# Shaping a nanobody against a DUF7508 domain

The target, a DUF7508 domain-containing protein from Actinomycetota: MGIRLDKPWERLDSDSVSSLQAQLGVYQVADGDGNVLSVGYAGARHPFGIRSALEHEIRLHGKKATLFRYEFTSNYRSRWDELLMLHLHDHGQLPDHQRDEEGRVGRLSPN

The starting binder, a nanobody of 113 residues: DVQLVESGGGLVQPGGSLRLSCAASESISNIILMAWYRQGPGEQRELVAVIASGGITDYADSVKGRFTISRDNAKNMVYLLMSNLRPEDTAVYYCNRGLNSPWGQGTQVTVSS

Predicted structure:
């Protein structure tokens, strides 16, 4: 099926985050209306994988960060770029704090 | 900027087929996603199909099973094979790589009995 991260949204809270496996991958964070606030990844430098990345997202967005969904993958850099470009195709721009990535996406990343 | 030129449109009867082509001015092998859009009369431009550099594809529900996107990196081409065309597929079709890329002129597809 699709290139999209099309899993159901999960509630972003301390219990959900603390129960995640400490795995590498990619994710989206959204507000309560489903507007995507971040398209991110967790790589080898994240001590607890996606769990650590989501804790930072909560700090970055505060109460706005209500929903998340994720995919575990060791190919997180390539997958992250795919999700960013898909967001660009869907919305014409990346999330506000990620706009500086716009010039970079559209190129292949080494795996 | 990569220049993209669409071609292959035309007048076709319902149930017919067309293959659209998108010629790029430079290598597309490093472009993560290539996409086809369409815009019908009085409508907003909508995403029709995407293809990733690794070959994975996705489609709008309205065309799934009837349209196939493909890419030929050696020729710097992206294609949209359209089968079982319907009047509601009538639109100008555009290919694009994303943000800050200018839109081309597109290619008109008209499906009429």
């Amino acid at each position: 099926m699709g290139i999209r991260l099309d899993k159901p949204w999960e509630r972003l809270d301390s219990d959900s985050v603390s129960s995640l496996q400490a795995q590498l991958g990619v994710y989206q964070v959204a507000d309560g209306d489903g507007n995507v606030l971040s398209v991110g990844y967790a790589g080898a430098r994240h001590p607890f994988g996606i769990r650590s990345a989501l804790e930072h997202e909560i700090r970055l967005h505060g109460k706005k960060a209500t929903l998340f969904r994720y995919e575990f993958t060791s190919n997180y850099r390539s997958r992250w770029d795919e999700l960013l470009m898909l967001h660009l195709h869907d919305h014409g721009q990346l999330p506000d704090h990620q706009r500086d990535e716009e010039g970079r996406v559209g190129r292949l990343s080494p795996n | 900027d990569v220049q993209l030129v669409e071609s292959g449109g035309g007048l076709v009867q319902p149930g017919g087929s067309l293959r659209l082509s998108c010629a790029a001015s430079e290598s597309i092998s490093n472009i993560i996603l290539m996409a086809w859009y369409r815009q019908g009369p009085g409508e907003q431009r909508e995403l029709v199909a995407v293809i990733a550099s690794g070959g994975i594809t996705d489609y709008a529900d309205s065309v799934k099973g009837r349209f196939t996107i493909s890419r030929d990196n050696a020729k710097n081409m992206v294609y949209l094979l359209m089968s079982n065309l319907r009047p509601e597929d009538t639109a100008v079709y555009y290919c694009n790589r994303g943000l800050n890329s200018p839109w081309g002129q597109g290619t008109q597809v008209t499906v009429s009995s």

The site on the target includes a helical stretch from Ser78 to His89, the segment from Val105 to Pro110, and the N-terminal loop residues Met1, Ile3 and Arg4. Numbering runs sequentially along each chain, not by an antibody scheme. All structures and binding effects here are computed, not measured in a laboratory.

Every replacement is made in the nanobody, on the running best. At first this is the starting design, which has no reliable placement on the target.

## Round 1

What happens with leucine in place of Ile31 and alanine in place of Ile32? Neither CDR1 residue has a known contact yet.

Predicted affinity falls. The variant also lacks a reliable placement, so contacts cannot explain the loss, and the pair is dropped.

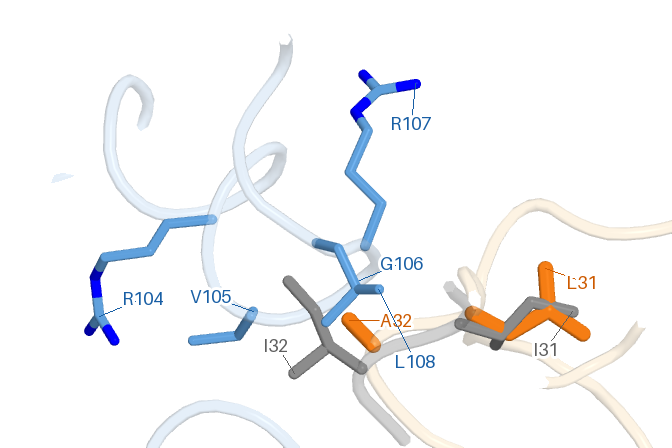
Leu31 and Ala32 with target residues Arg104 to Leu108, the old binder overlaid on the new pose; old side chains are gray, new ones orange and target residues blue. Throughout, dashed lines are the polar contacts of just the one model drawn; the description keeps to bonds found in a majority of the models.

## Round 2

How does methionine in place of Ala52 fare? This small CDR2 residue has no established partner on the target.

The modelled interaction gets weaker, and Ala52 stays. Methionine offers more nonpolar surface, but no trustworthy pose shows where it goes.

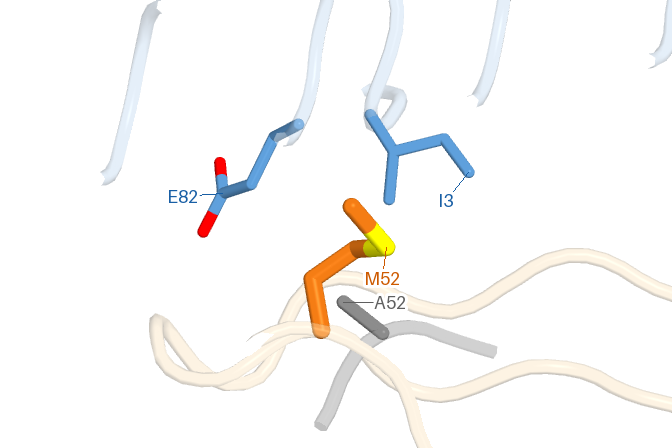
Methionine in place of Ala52, with the target's Ile3 and Glu82.

## Round 3

What about glutamine in place of Ala52, together with glycine in place of Ser53? The contacts of both old residues are unknown.

This variant is expected to be a weaker binder and is set aside. Its placement remains uncertain, and the two effects cannot be separated.

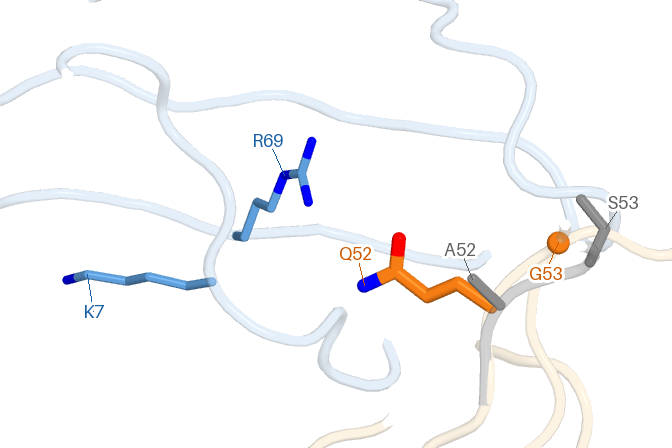
Gln52 and Gly53 with the target's Lys7 and Arg69, the old binder overlaid on the new pose.

## Round 4

What does methionine in place of Val50 do? The valine, in CDR2, cannot yet be assigned a contact.

The replacement is predicted to be harmful. A compact, branched side chain becomes long and flexible, but without a settled pose the cause is unclear. The starting design remains the running best.

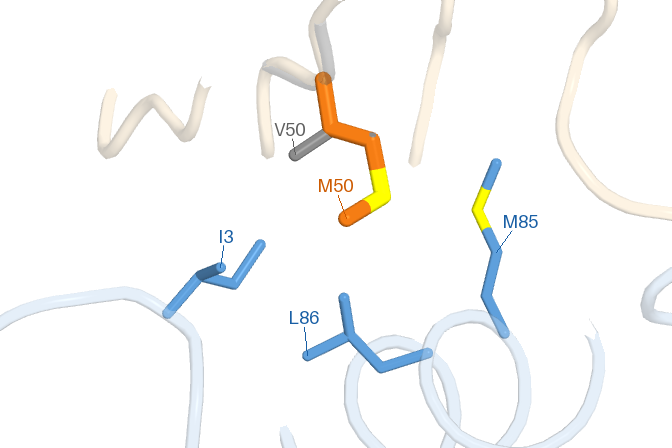
Methionine in place of Val50, with the target's Ile3, Met85 and Leu86.

## Round 5

How does the binder respond to glycine in place of Ile56, another CDR2 residue with no known partner?

Predicted affinity rises, and this becomes the running best. The nanobody now has a credible pose, with Gly56 grazing the target's Met1 and Ile3. Removing the bulky side chain probably lets CDR2 approach the target's N-terminus, and glycine's backbone freedom may also help.

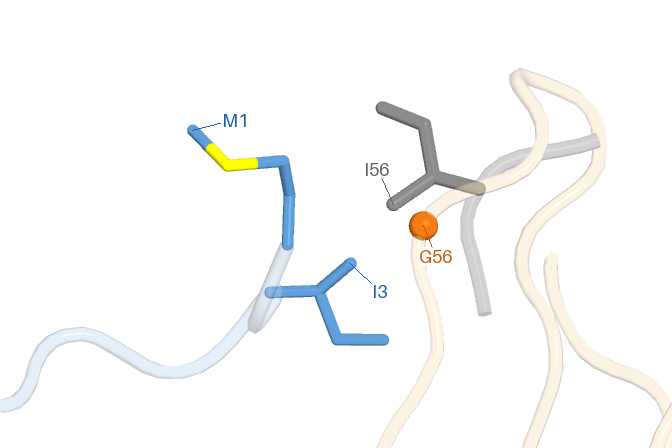
Glycine in place of Ile56, with the target's Met1 and Ile3.

## Round 6

What follows from isoleucine in place of Gly56 and lysine in place of Gly98? Gly56 skims the target's Met1 and Ile3, while Gly98, in CDR3, lightly touches its Met85 and His89.

The modelled interaction gets much weaker, the pose becomes unreliable, and both replacements are dropped. Restoring isoleucine undoes the previous gain, and lysine may add crowding beside the target helix, though it is not tested alone.

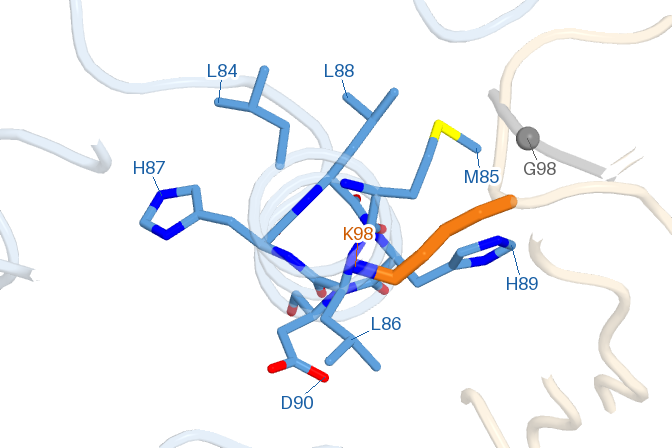
Lysine in place of Gly98, overlaid on the earlier pose with target residues Leu84 to Asp90.

## Round 7

What is the effect of glycine in place of Ile32 with tyrosine in place of Gly98? Ile32 rests against the target's Asp81 and Glu82, and Gly98 brushes its Met85 and His89.

The pair is expected to reduce affinity and is not kept. No dependable pose remains. Lost packing at 32, a bulky ring at 98, or both could be responsible.

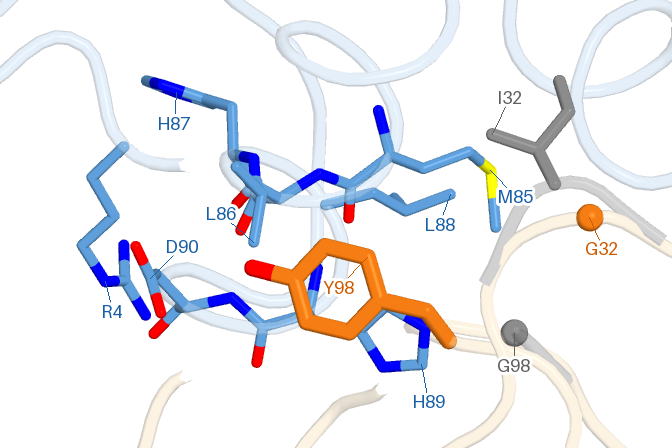
Gly32 and Tyr98, overlaid on the earlier pose with the target's Arg4 and Met85 to Asp90.

## Round 8

How does proline in place of Gly98 compare, given the glycine's faint contact with the target's Met85 and His89?

Predicted affinity stays about level, so the running best stands. The pose shifts, and Pro98 lies against the target's His89 while its backbone hydrogen-bonds to Ser109. The binder's Ile32 trades Asp81 for Met85, and its Leu99 gains contact with His89 as its Tyr37 loses it. Gains and losses appear to cancel.

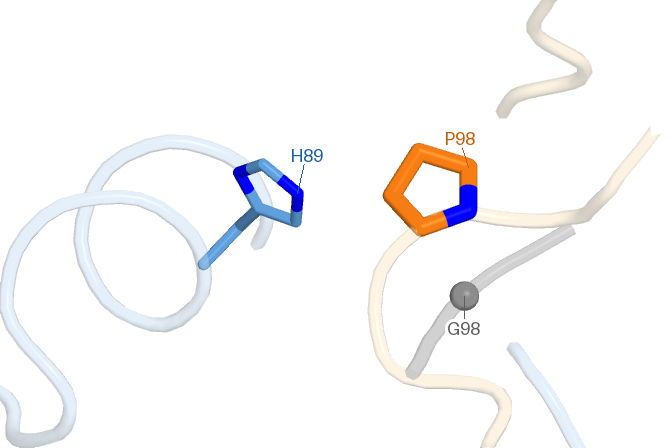
Proline in place of Gly98 with the target's His89, the old binder overlaid on the new pose.

## Round 9

What comes of lysine in place of Ile32? The isoleucine lies against the target's acidic Asp81 and Glu82.

The result is expected to be a weaker binder, and Ile32 stays. With the pose now uncertain, no salt bridge can be established. Nearby acids do not guarantee a home for a positive charge: this position probably needs branched, nonpolar bulk, which also fits the losses in the variants carrying alanine or glycine here.

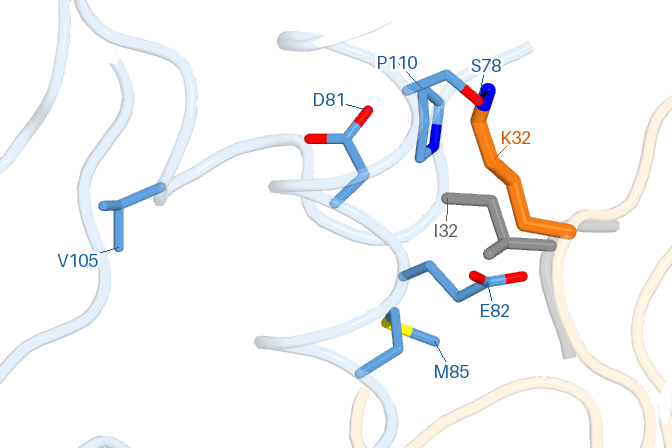
Lysine in place of Ile32, with target residues including Asp81, Glu82, Met85 and Val105.

## Round 10

What happens with tyrosine in place of Gly56, which only just reaches the target's Met1 and Ile3?

Predicted affinity falls, and glycine is retained. The binder loses its clear placement. Like isoleucine, the aromatic ring is probably too large to sit beside the target's N-terminus.

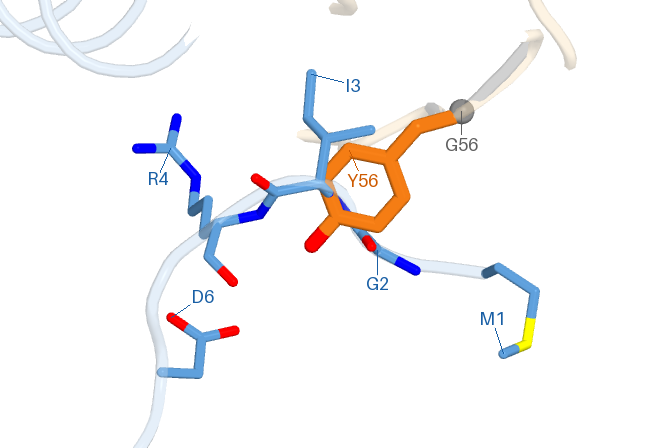
Tyrosine in place of Gly56, overlaid on the earlier pose with the target's Met1 to Arg4 and Asp6.

## Round 11

And proline in place of Gly56, at that same light contact with the target's Met1 and Ile3?

This replacement is predicted to be harmful and is discarded. Again no firm pose emerges. Proline is fairly compact, but it restricts the backbone and removes an amide hydrogen, so the loop's shape may matter here as well as space.

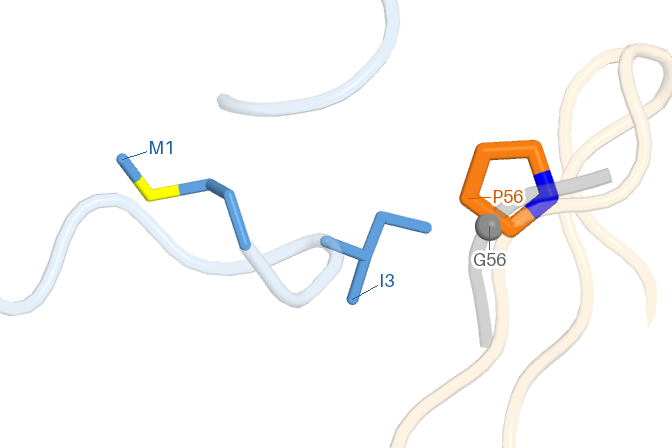
Proline in place of Gly56, with the target's Met1 and Ile3.

## Round 12

What does methionine in place of Ile31 bring? The isoleucine makes no consistent contact with the target.

The change is predicted to be harmless, with no real gain, and is not carried forward. Met31 reaches the target's Leu108, but that nonpolar contact may only offset the cost of ordering a flexible side chain.

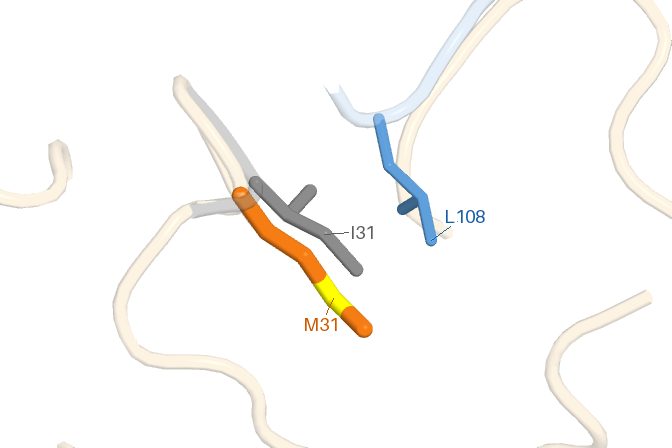
Methionine in place of Ile31, with the target's Leu108.

## Round 13

How do valine in place of Ile31 and alanine in place of Gly56 fare together? Ile31 has no lasting partner, and Gly56 grazes the target's Met1 and Ile3.

The modelled interaction is essentially unchanged, as is the running best. Val31 still lacks a steady contact, while Ala56 sits against the target's Ile3. The binder's Asp58 also meets Ile3, and its Ile32 meets Met85. A methyl group seems to fit at 56, at least in this pairing.

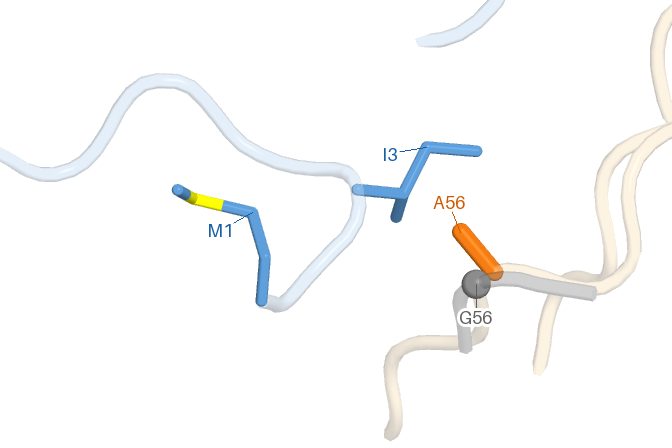
Alanine in place of Gly56, with the target's Met1 and Ile3.

## Round 14

What about isoleucine in place of Thr57? This CDR2 residue forms a backbone-to-backbone hydrogen bond with the target's Met1.

The replacement is expected to reduce affinity, so Thr57 stays. The variant has no dependable pose. Isoleucine could make the same backbone bond in principle, but its extra bulk or missing hydroxyl may disturb the loop that presents it.

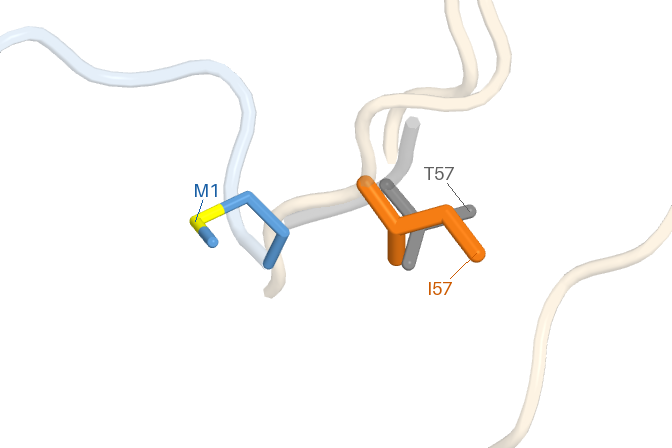
Isoleucine in place of Thr57, with the target's Met1.

## Round 15

What is the effect of asparagine in place of Arg97? This CDR3 arginine hydrogen-bonds to the backbone of the target's Gly106.

Predicted affinity rises sharply, giving a new running best. Asn97 itself only brushes the target's Met85 and His89, but contacts appear elsewhere: the binder's Ile31 with Arg107, Ile32 with Met85, and Asp58 with Gly2. A short, neutral side chain probably lets the surfaces settle together and avoids positive charge near the target's Arg107. Giving up a hydrogen bond can be worthwhile if the surrounding fit improves.

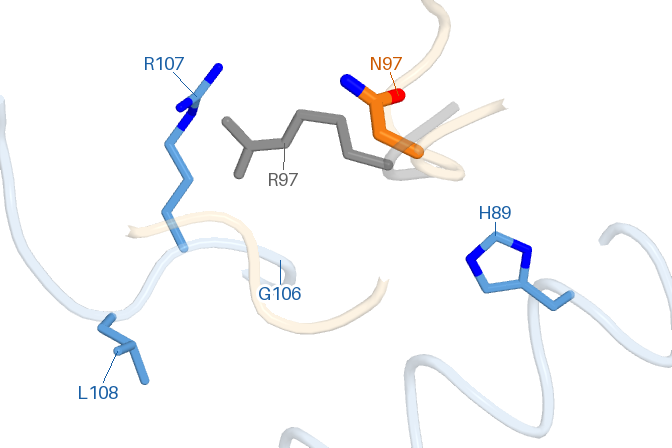
Asparagine in place of Arg97, with the target's His89, Gly106, Arg107 and Leu108.

## Round 16

What follows from methionine in place of Ala52 with arginine in place of Ser53? Ala52 now skims the target's Ile3 and Glu82, and Ser53 its Leu108.

The modelled interaction gets stronger, and both replacements enter the running best. Met52 nestles against the target's Ile3, Glu82 and Leu86, while Arg53 forms a salt bridge with Asp81. The pose shifts: the binder's Val2 and Ile31 meet Leu108, and Ile32 meets Val105. In exchange, Ile31 leaves Arg107, and backbone hydrogen bonds from Asn30 to Leu108 and from Ile32 to Gly106 are lost.

Added packing and charge pairing plausibly explain the gain, but neither replacement can take sole credit. Met52 alone was predicted to be harmful in round 2, so its value may depend on Arg53 or on the earlier changes.

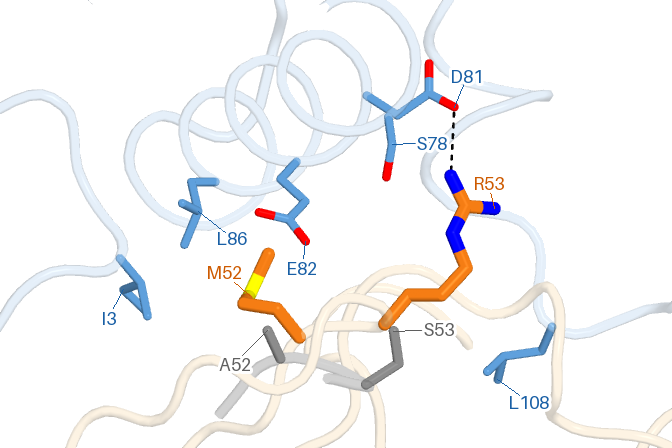
Met52 and Arg53, with target residues including Ile3, Asp81, Glu82 and Leu86.

## Round 17

How does the binder fare with arginine in place of Gly56 and serine in place of Leu99? Gly56 lightly touches the target's Ile3, and Leu99, in CDR3, lies against its Met85 and Leu88.

Predicted affinity falls steeply, and the pair is rejected. Arg56 forms salt bridges with the target's Glu71 and Glu82 but presses against the like-charged Arg79. Ser99 keeps Leu88 and hydrogen-bonds to the Gly106 backbone, yet loses Met85. The binder also loses Gly54's backbone bond to Glu82, Asn97's contact with Met85 and Asn100's with Leu108. Repulsion and lost packing probably outweigh the new polar bonds, though each replacement's share is unknown.

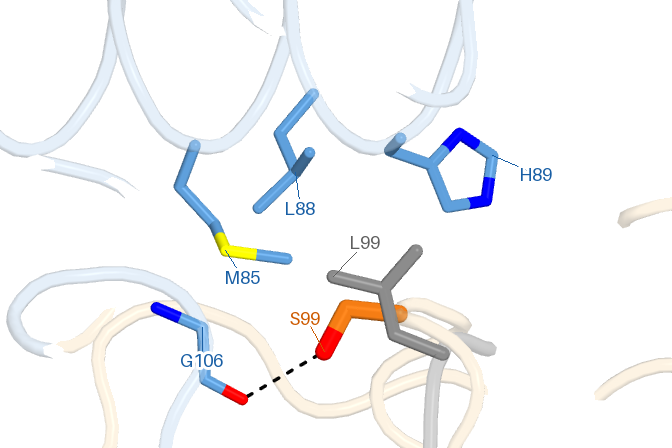
Serine in place of Leu99, with the target's Met85, Leu88, His89 and Gly106.

## What this target wants

The best design overall is the one from round 16: DVQLVESGGGLVQPGGSLRLSCAASESISNIILMAWYRQGPGEQRELVAVIMRGGGTDYADSVKGRFTISRDNAKNMVYLLMSNLRPEDTAVYYCNNGLNSPWGQGTQVTVSS

It carries Met52, Arg53, Gly56 and Asn97. It is expected to be a much stronger binder than the start, and its interface is predicted with confidence.

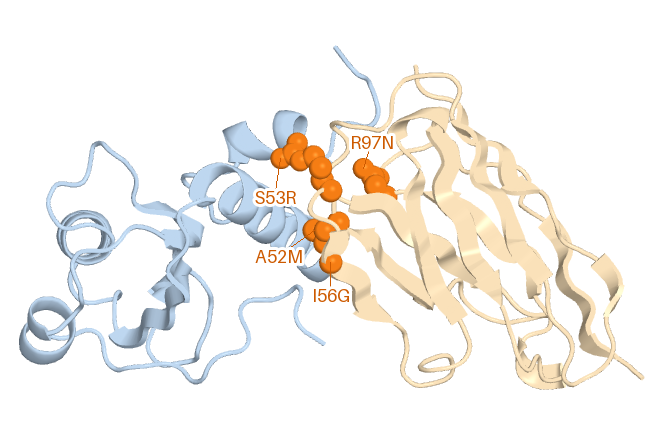
The final complex, with the target pale blue, the binder pale orange, and side chains that differ from the start as orange spheres.

The predictions favor nonpolar cover over the target helix. The binder's Ile32 spans Asp81, Glu82, Met85 and Val105; Leu33 covers Met85 and His89; Leu99 covers Met85 and Leu88; and Met52, introduced with Arg53, reaches Ile3, Glu82 and Leu86. The target's Leu108 gathers the binder's Val2, Ile31, Asn97 and Asn100, while its Ile3 also meets Val50 and Asp58.

Polar partners complete the modelled interface. The binder's Arg53 pairs with Asp81, Asp58 pairs with Arg4, and Gly54's backbone bonds to Glu82. From the framework, Tyr37 hydrogen-bonds to the target's His89, and Leu47 rests against it.

The predictions also favor leaving room: glycine, or perhaps alanine, at binder position 56, threonine at 57, and a short, neutral asparagine at 97, which in the final pose bonds to the target's Gly106 backbone. Position 31 tolerates methionine or valine, and 98 tolerates proline. They argue against bulk or proline at 56, lysine at 32, and arginine at 97. With less certainty, because those replacements come in pairs, they discourage shrinking Ile32 or Leu99 and putting a large side chain at 98.